Designing a nanobody against a NifU domain protein

The target is the NIF system FeS cluster assembly NifU N-terminal domain-containing protein, possibly just one domain of it: MNDFAKLFEFEDLGQVLVMLDRGDDGPEVRLYFKPDGLGVCSVACSNFPGDEDEQWDHAEKGFATVDSQGVHSIVAKAMKVVPASLG

The starting nanobody, numbered sequentially like the target, is: QVQLVESGGGLVQAGDSLRLSCAASGLTVGLNTMGWFRQAPGREREFVASIAWFGTTYYGTDSVKGRFAISRDNAKNTMYLQMNSLKPEDTAVYYCAAKTPSTRPSGYNYWGQGTQVTVSS

Backbone model:
Amino acid sequence: MNDFAKLFEFEDLGQVLVMLDRGDDGPEVRLYFKPDGLGVCSVACSNFPGDEDEQWDHAEKGFATVDSQGVHSIVAKAMKVVPASLG
Amino acid sequence: QVQLVESGGGLVQAGDSLRLSCAASGLTVGLNTMGWFRQAPGREREFVASIAWFGTTYYGTDSVKGRFAISRDNAKNTMYLQMNSLKPEDTAVYYCAAKTPSTRPSGYNYWGQGTQVTVSS
């Protein structure tokens, strides 16, 4: 089991990486993708409730829920609506 | 242009239910981490609930957990806060907020104007 990163490959969307990592505001679960003509874009969930241990527990459990079908759905929608200026 | 517009607030009696809506434009609710905050007069803004981009929900205090439920409808690009068993201490202006994709991520970077919820005893 990879406890900090999940790499997804889709025929139609290319590579998508999801990471559990330490960010500026504590733990974060971040999805990275490459929209056409843009650099790498990302979106995070951070600022989990509670003390530091509780925040990490929330982040780890959230990361554990991430799967291929959910990631494909999100990125496919993002490819249609993310403005070029977000790159 | 990103815009978040809250609706559904009002005056209700203790024990009533109310559902708040946050209609989004210029961003996709399902791609973003979305949240609800509230502020009562003379108090600091308080985290109420969030729904992460991956779909998991989080709640701020035990007093709202079990009574409030955050959800989203990606087809309508709308986030909801279902508030049940309302108490006078839930009286506040409720704000929706979004944490959007960025090359320099930070806290919640878009906020609505707020909707007033008043719960009388």

All structures and changes in binding described here are computed predictions, not measurements.

The first round makes the substitution p.Tyr58Lys in the binder's CDR2, where the tyrosine rests against target Phe48, Pro49 and His58. The variant is predicted to associate far less readily than the starting design. No reliable pose emerges. A flexible, charged chain is probably a poor replacement for a flat ring among these cyclic side chains.

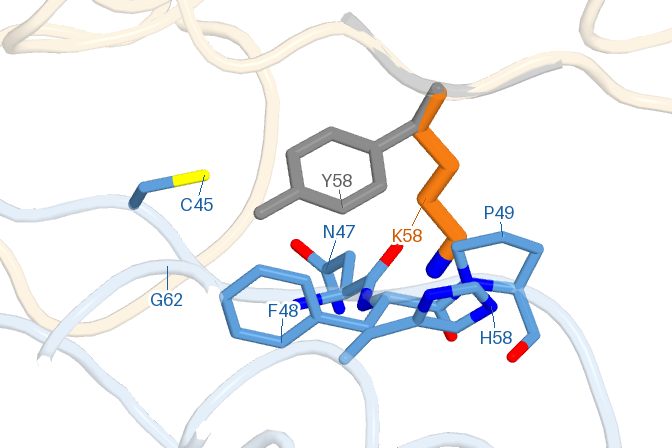
The p.Tyr58Lys variant is laid onto the earlier pose near Phe48, Pro49 and His58, with the old side chain gray, the new one orange and target residues blue. The close-ups each come from a single predicted structure, whose polar contacts are dashed; the description keeps to bonds found in a majority of the models.

The next round puts p.Tyr58Val at the same position. This makes predicted binding much weaker, again without a dependable pose. Valine is uncharged, so lysine's charge is unlikely to be the whole story. Both substitutions give up the reach and broad face of the ring.

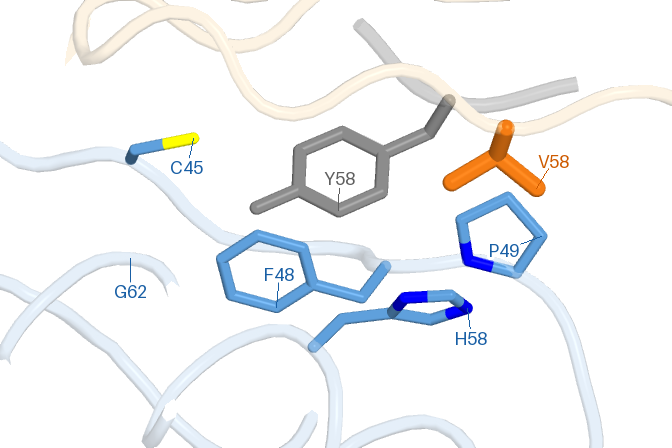
Position 58 is shown with p.Tyr58Val near target Phe48, Pro49 and His58.

Also in CDR2, p.Ala52Leu enlarges a residue that sits against target Cys45. Predicted affinity is severely compromised. The model cannot place the binder with confidence, which suggests there is little room here beyond a methyl group.

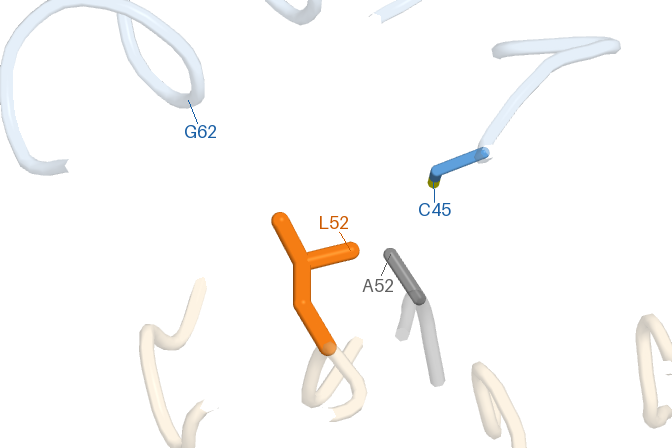
The p.Ala52Leu site is drawn with target Cys45 and Gly62.

In CDR3, p.Ser102Asp replaces a serine whose backbone hydrogen bonds to that of target Ser42. The modelled complex holds together more tightly, and this variant becomes the running best. Asp102 only grazes target Arg30, but the pose shifts. Binder Thr33 trades its hydrogen bond to the target's Ala44 backbone for bonds to the Cys45 backbone and to Ser46. The backbone of binder Trp53 also bonds to Ser46, while packing is lost between Trp53 and target Val43 and between binder Ala52 and Cys45. An acid near Arg30 may help, but the gain could just as well come from the new seating along this strand.

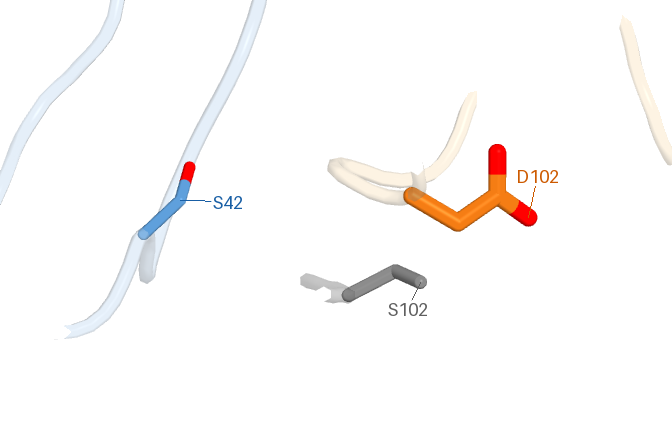
The p.Ser102Asp substitution appears beside target Ser42.

With Asp102 in place, p.Gly107Pro alters a CDR3 glycine whose backbone hydrogen bonds to target Asp25. The variant is expected to associate about as readily as the running best, and is not kept. Proline makes no lasting contact with the target, so that bond seems dispensable, or its loss is offset by a stiffer loop.

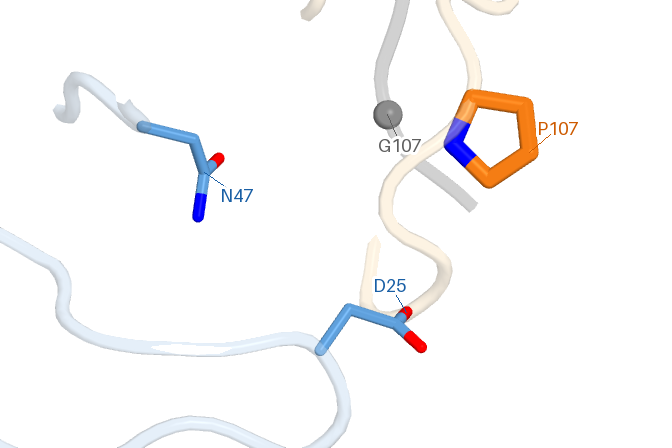
Target Asp25 and Asn47 are shown around p.Gly107Pro.

Back in CDR2, p.Phe54Thr changes a ring that lies among target Val29, Phe48, Gly62 and Val66. This makes computed binding far weaker, and no trustworthy pose is found. A small, partly polar side chain presumably leaves this hydrophobic hollow unfilled.

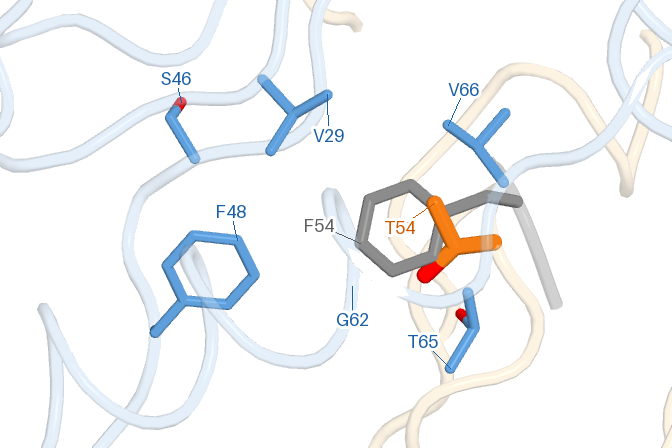
The p.Phe54Thr substitution is shown among target Val29, Phe48, Gly62 and Val66.

The following round combines p.Ala52Leu, p.Thr56Ser and p.Asn109Asp. In the running best, Ala52 brushes target Ser46, Thr56 brushes target Thr65, and Asn109 in CDR3 has no stable contact. Predicted affinity falls sharply, and the pose is uncertain. Leu52 was already damaging alone and may account for this, so we learn little about the other two.

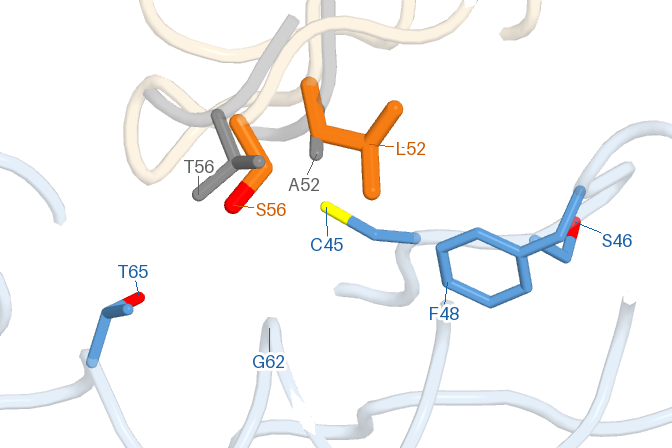
The p.Ala52Leu and p.Thr56Ser sites are drawn with target Cys45, Ser46 and Thr65.

Next, p.Phe54Leu offers an aliphatic side chain where the ring meets target Val29, Phe48, Gly62 and Val66. The complex is predicted to be much looser than that of the running best, with no settled pose. Hydrophobicity alone appears insufficient, and the size and flatness of the ring probably matter.

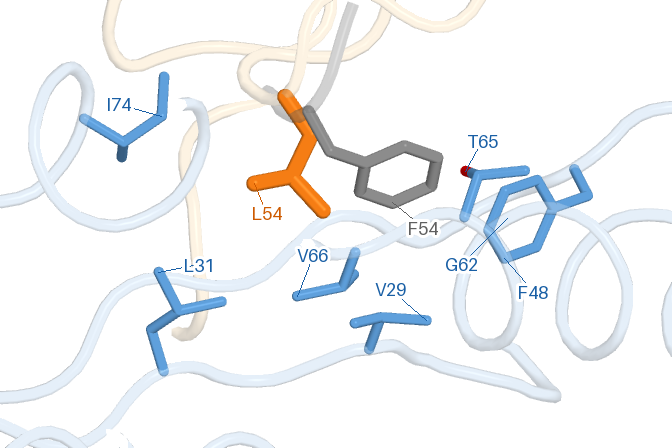
Target Val29, Phe48, Gly62 and Val66 surround p.Phe54Leu.

In CDR3, p.Pro105Arg replaces a proline that now leans on target Asp24. The variant is predicted to associate more readily and becomes the running best. Arg105 makes only glancing contact with target Asp24, Asp25 and Glu28. A positive charge near this acidic cluster is a plausible benefit, although the arginine forms no definite salt bridge.

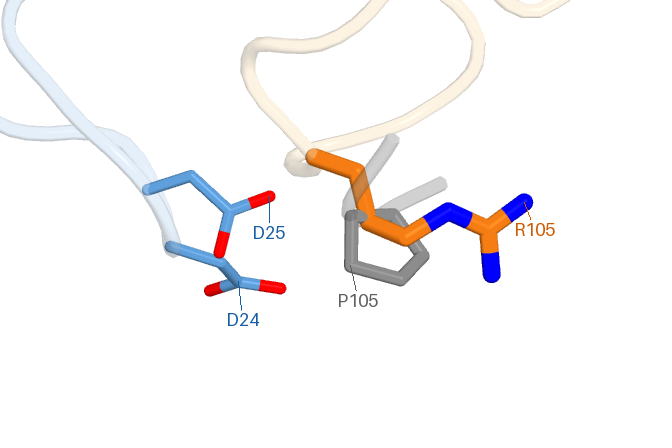
The p.Pro105Arg substitution is shown near target Asp24 and Asp25.

The substitution p.Phe54Tyr adds a hydroxyl to the ring, which in this design touches target Val29, Ser46, Phe48, Gly62 and Val66. It makes predicted binding much weaker and leaves no credible pose. Even keeping the ring is not enough. The hollow may lack both space and a hydrogen bonding partner for the hydroxyl.

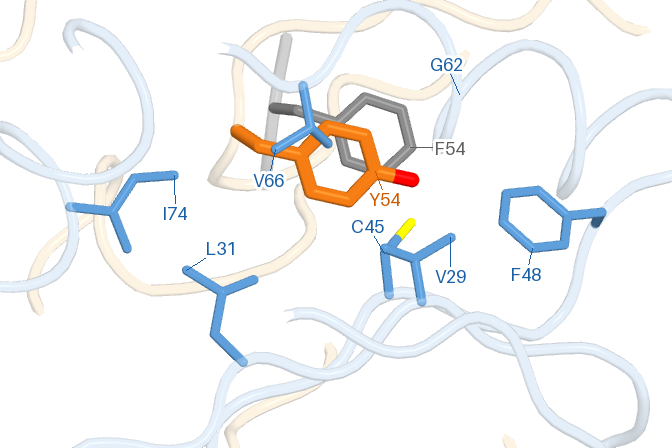
The p.Phe54Tyr site is drawn with target Val29, Phe48, Gly62 and Val66.

Turning to CDR1, one round brings together p.Leu31Pro, p.Asn32Tyr and p.Thr33Ala. Binder Leu31 lies against Ile74 and Ala78 of a target helix, and Asn32 skims target Cys45. Thr33 hydrogen bonds to target Ser46 and to the backbones of Cys45 and Asn47. Computed affinity is badly compromised, and the binder cannot be placed reliably. Lost helix packing, a lost hydroxyl or a reshaped loop could each contribute, and this round cannot separate them.

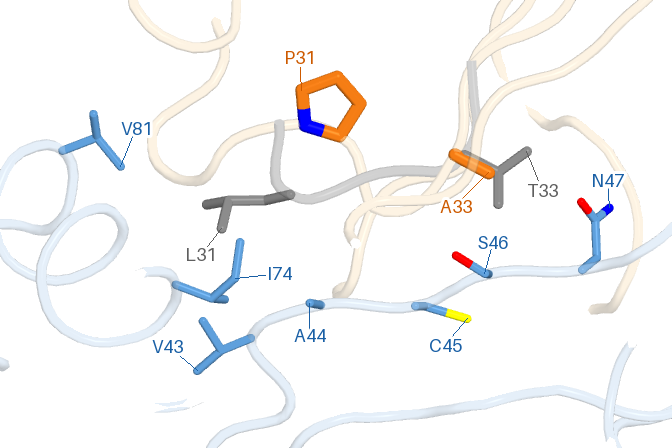
The variant carrying p.Leu31Pro and p.Thr33Ala is laid onto the earlier pose near target Cys45, Ser46, Asn47 and Ile74.

In CDR3, p.Thr103Ser, p.Arg105Pro and p.Ser106Thr arrive together. Thr103 makes a backbone hydrogen bond to target Arg30, and Arg105 skirts the acidic cluster. Ser106 rests on target Asp25 and makes a backbone hydrogen bond to Asn47. The modelled complex binds less tightly than the running best. Ser103 and Pro105 have no persistent contacts, Thr106 just reaches Asp25, and binder Lys99 loses its salt bridge to target Glu28. The loop seems to lose its polar attachments, but no single substitution can be blamed.

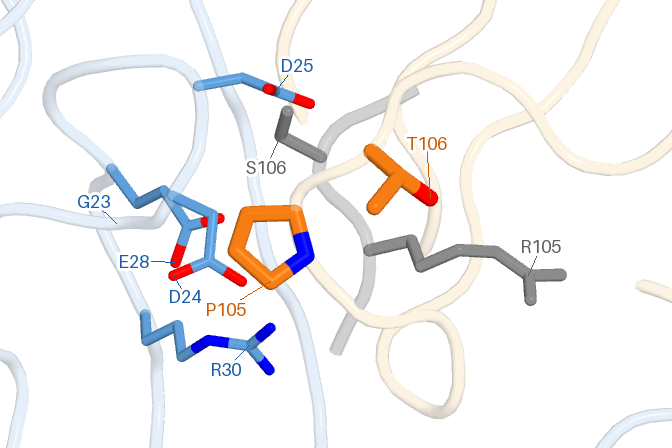
For p.Ser106Thr and p.Arg105Pro, the old binder is laid onto the new pose near target Asp24, Asp25, Glu28 and Arg30.

Another round joins p.Phe54Trp with p.Ser106Thr and p.Gly107Glu. Phe54 fills its hollow, Ser106 touches target Asp25 and Asn47, and Gly107 lightly meets the same pair. The variant is expected to associate far less readily, and it yields no convincing pose. An oversized ring would fit the sensitivity of position 54, but a glutamate near Asp25 or the change at 106 could also cost binding.

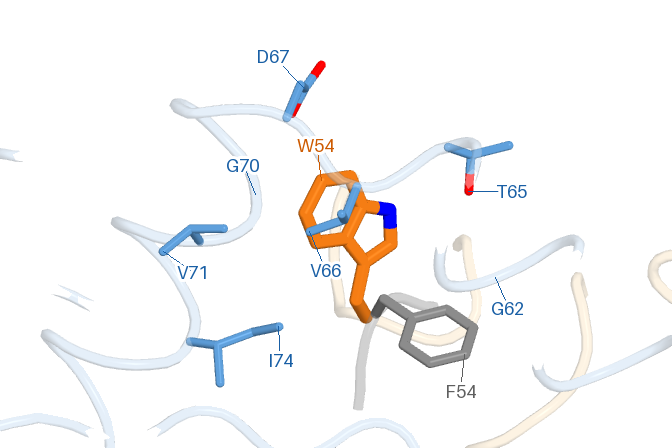
The p.Phe54Trp substitution is shown near target Gly62, Thr65, Val66 and Ile74.

On its own, p.Leu31Gly removes the CDR1 side chain that meets target Ile74 and Ala78. This makes predicted binding far weaker, with no secure pose. Position 31 is now isolated, and the leucine probably contributes both hydrophobic contact with the helix and more restraint on the loop than glycine can give.

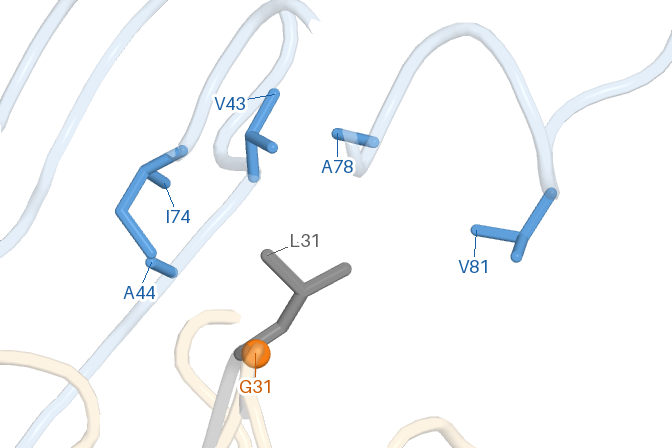
The p.Leu31Gly variant is laid onto the earlier pose beside target Ile74, Ala78 and Val81.

Now p.Thr56Val in CDR2 comes with p.Pro101Ala and p.Arg105Pro in CDR3. Thr56 is only just in contact with target Thr65. Pro101 lies along target Ser42, Val43, Ala44 and Cys45, with a backbone hydrogen bond to Arg30, and Arg105 sits at the edge of the acidic cluster. Predicted affinity is greatly improved, and this variant becomes the running best.

Val56 now packs against Thr65. Ala101 keeps the proline's contacts except Cys45, and Pro105 has no regular partner. Binder Lys99 gains packing with target Ser46, while Trp53 loses its bond to Ser46 and its contact with Val66, and Ser106 no longer packs against Asp25. Swapping a hydroxyl for a methyl at 56 may suit the helix surface, and alanine may let CDR3 settle, but neither is tested alone. Arg105, helpful earlier, is evidently not required in this combination.

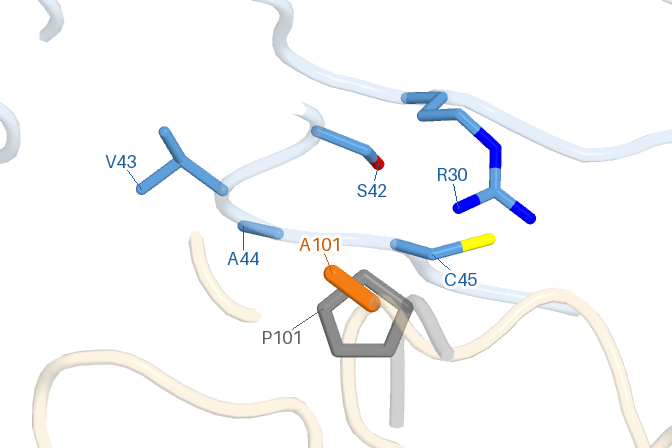
The p.Pro101Ala site is drawn with target Arg30 and Ser42 through Cys45.

From that design, p.Thr103Arg replaces a CDR3 threonine that lightly touches target Arg30. The complex is predicted to bind much less tightly than the running best. Arg103 hydrogen bonds to target Tyr32 but presses against Arg30, bringing like charges together. The salt bridge from binder Lys99 to Glu28 disappears, as does the packing of binder Thr33 and Trp53 against Ser46. Repulsion probably outweighs the new bond and unsettles the interface.

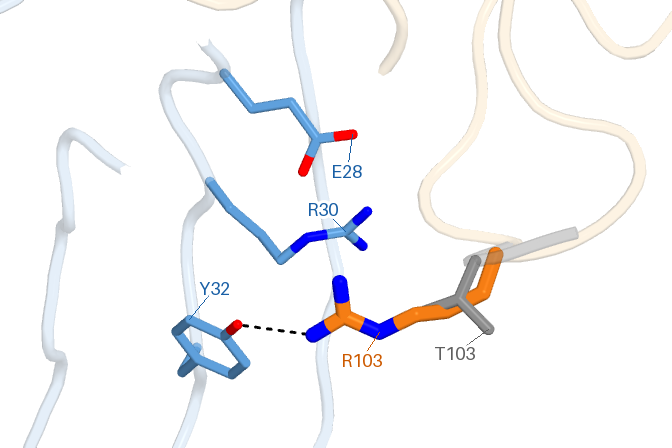
The p.Thr103Arg substitution is shown with target Glu28, Arg30 and Tyr32.

The best design overall carries p.Thr56Val, p.Pro101Ala and p.Ser102Asp, with the original proline restored at 105. It has a confidently modelled interface and is predicted to bind far better than the start: QVQLVESGGGLVQAGDSLRLSCAASGLTVGLNTMGWFRQAPGREREFVASIAWFGVTYYGTDSVKGRFAISRDNAKNTMYLQMNSLKPEDTAVYYCAAKTADTRPSGYNYWGQGTQVTVSS

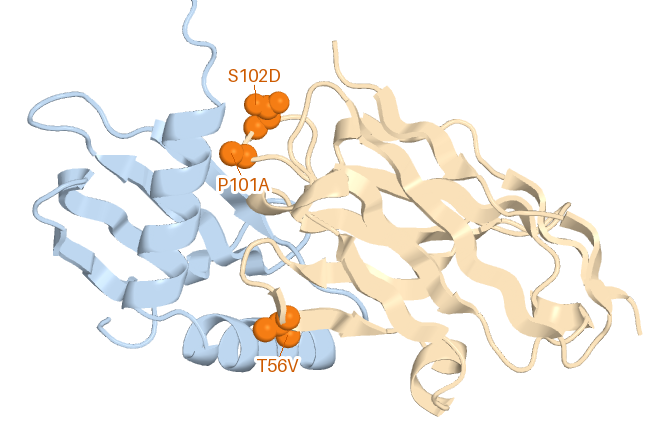
The whole final complex shows the target in pale blue, the binder in pale orange and side chains that differ from the start as orange spheres.

The predictions favor a binder built around its CDR2 aromatics. Position 54 wants phenylalanine against target Val29, Phe48, Gly62 and Val66, and position 58 does best with tyrosine against Phe48, Pro49 and His58. Trp53, never varied, spans target Val18, Val29, Leu31 and Ala44 through Ser46. Around this core, the models favor binder Leu31 on the helix bearing Ile74, Lys77 and Ala78, and a small residue at 52.

The best model also keeps binder Thr33 hydrogen bonded to Cys45 and Ser46, and Lys99 paired with Glu28. Asp102 is favored in its own right, while Val56 and Ala101 are supported only as part of a combination. Positions 105 and 107 appear more forgiving. The predictions argue against reshaping the ring at 54, removing the ring at 58, adding bulk at 52, stripping the side chain from 31, or placing a positive charge at 103 beside target Arg30.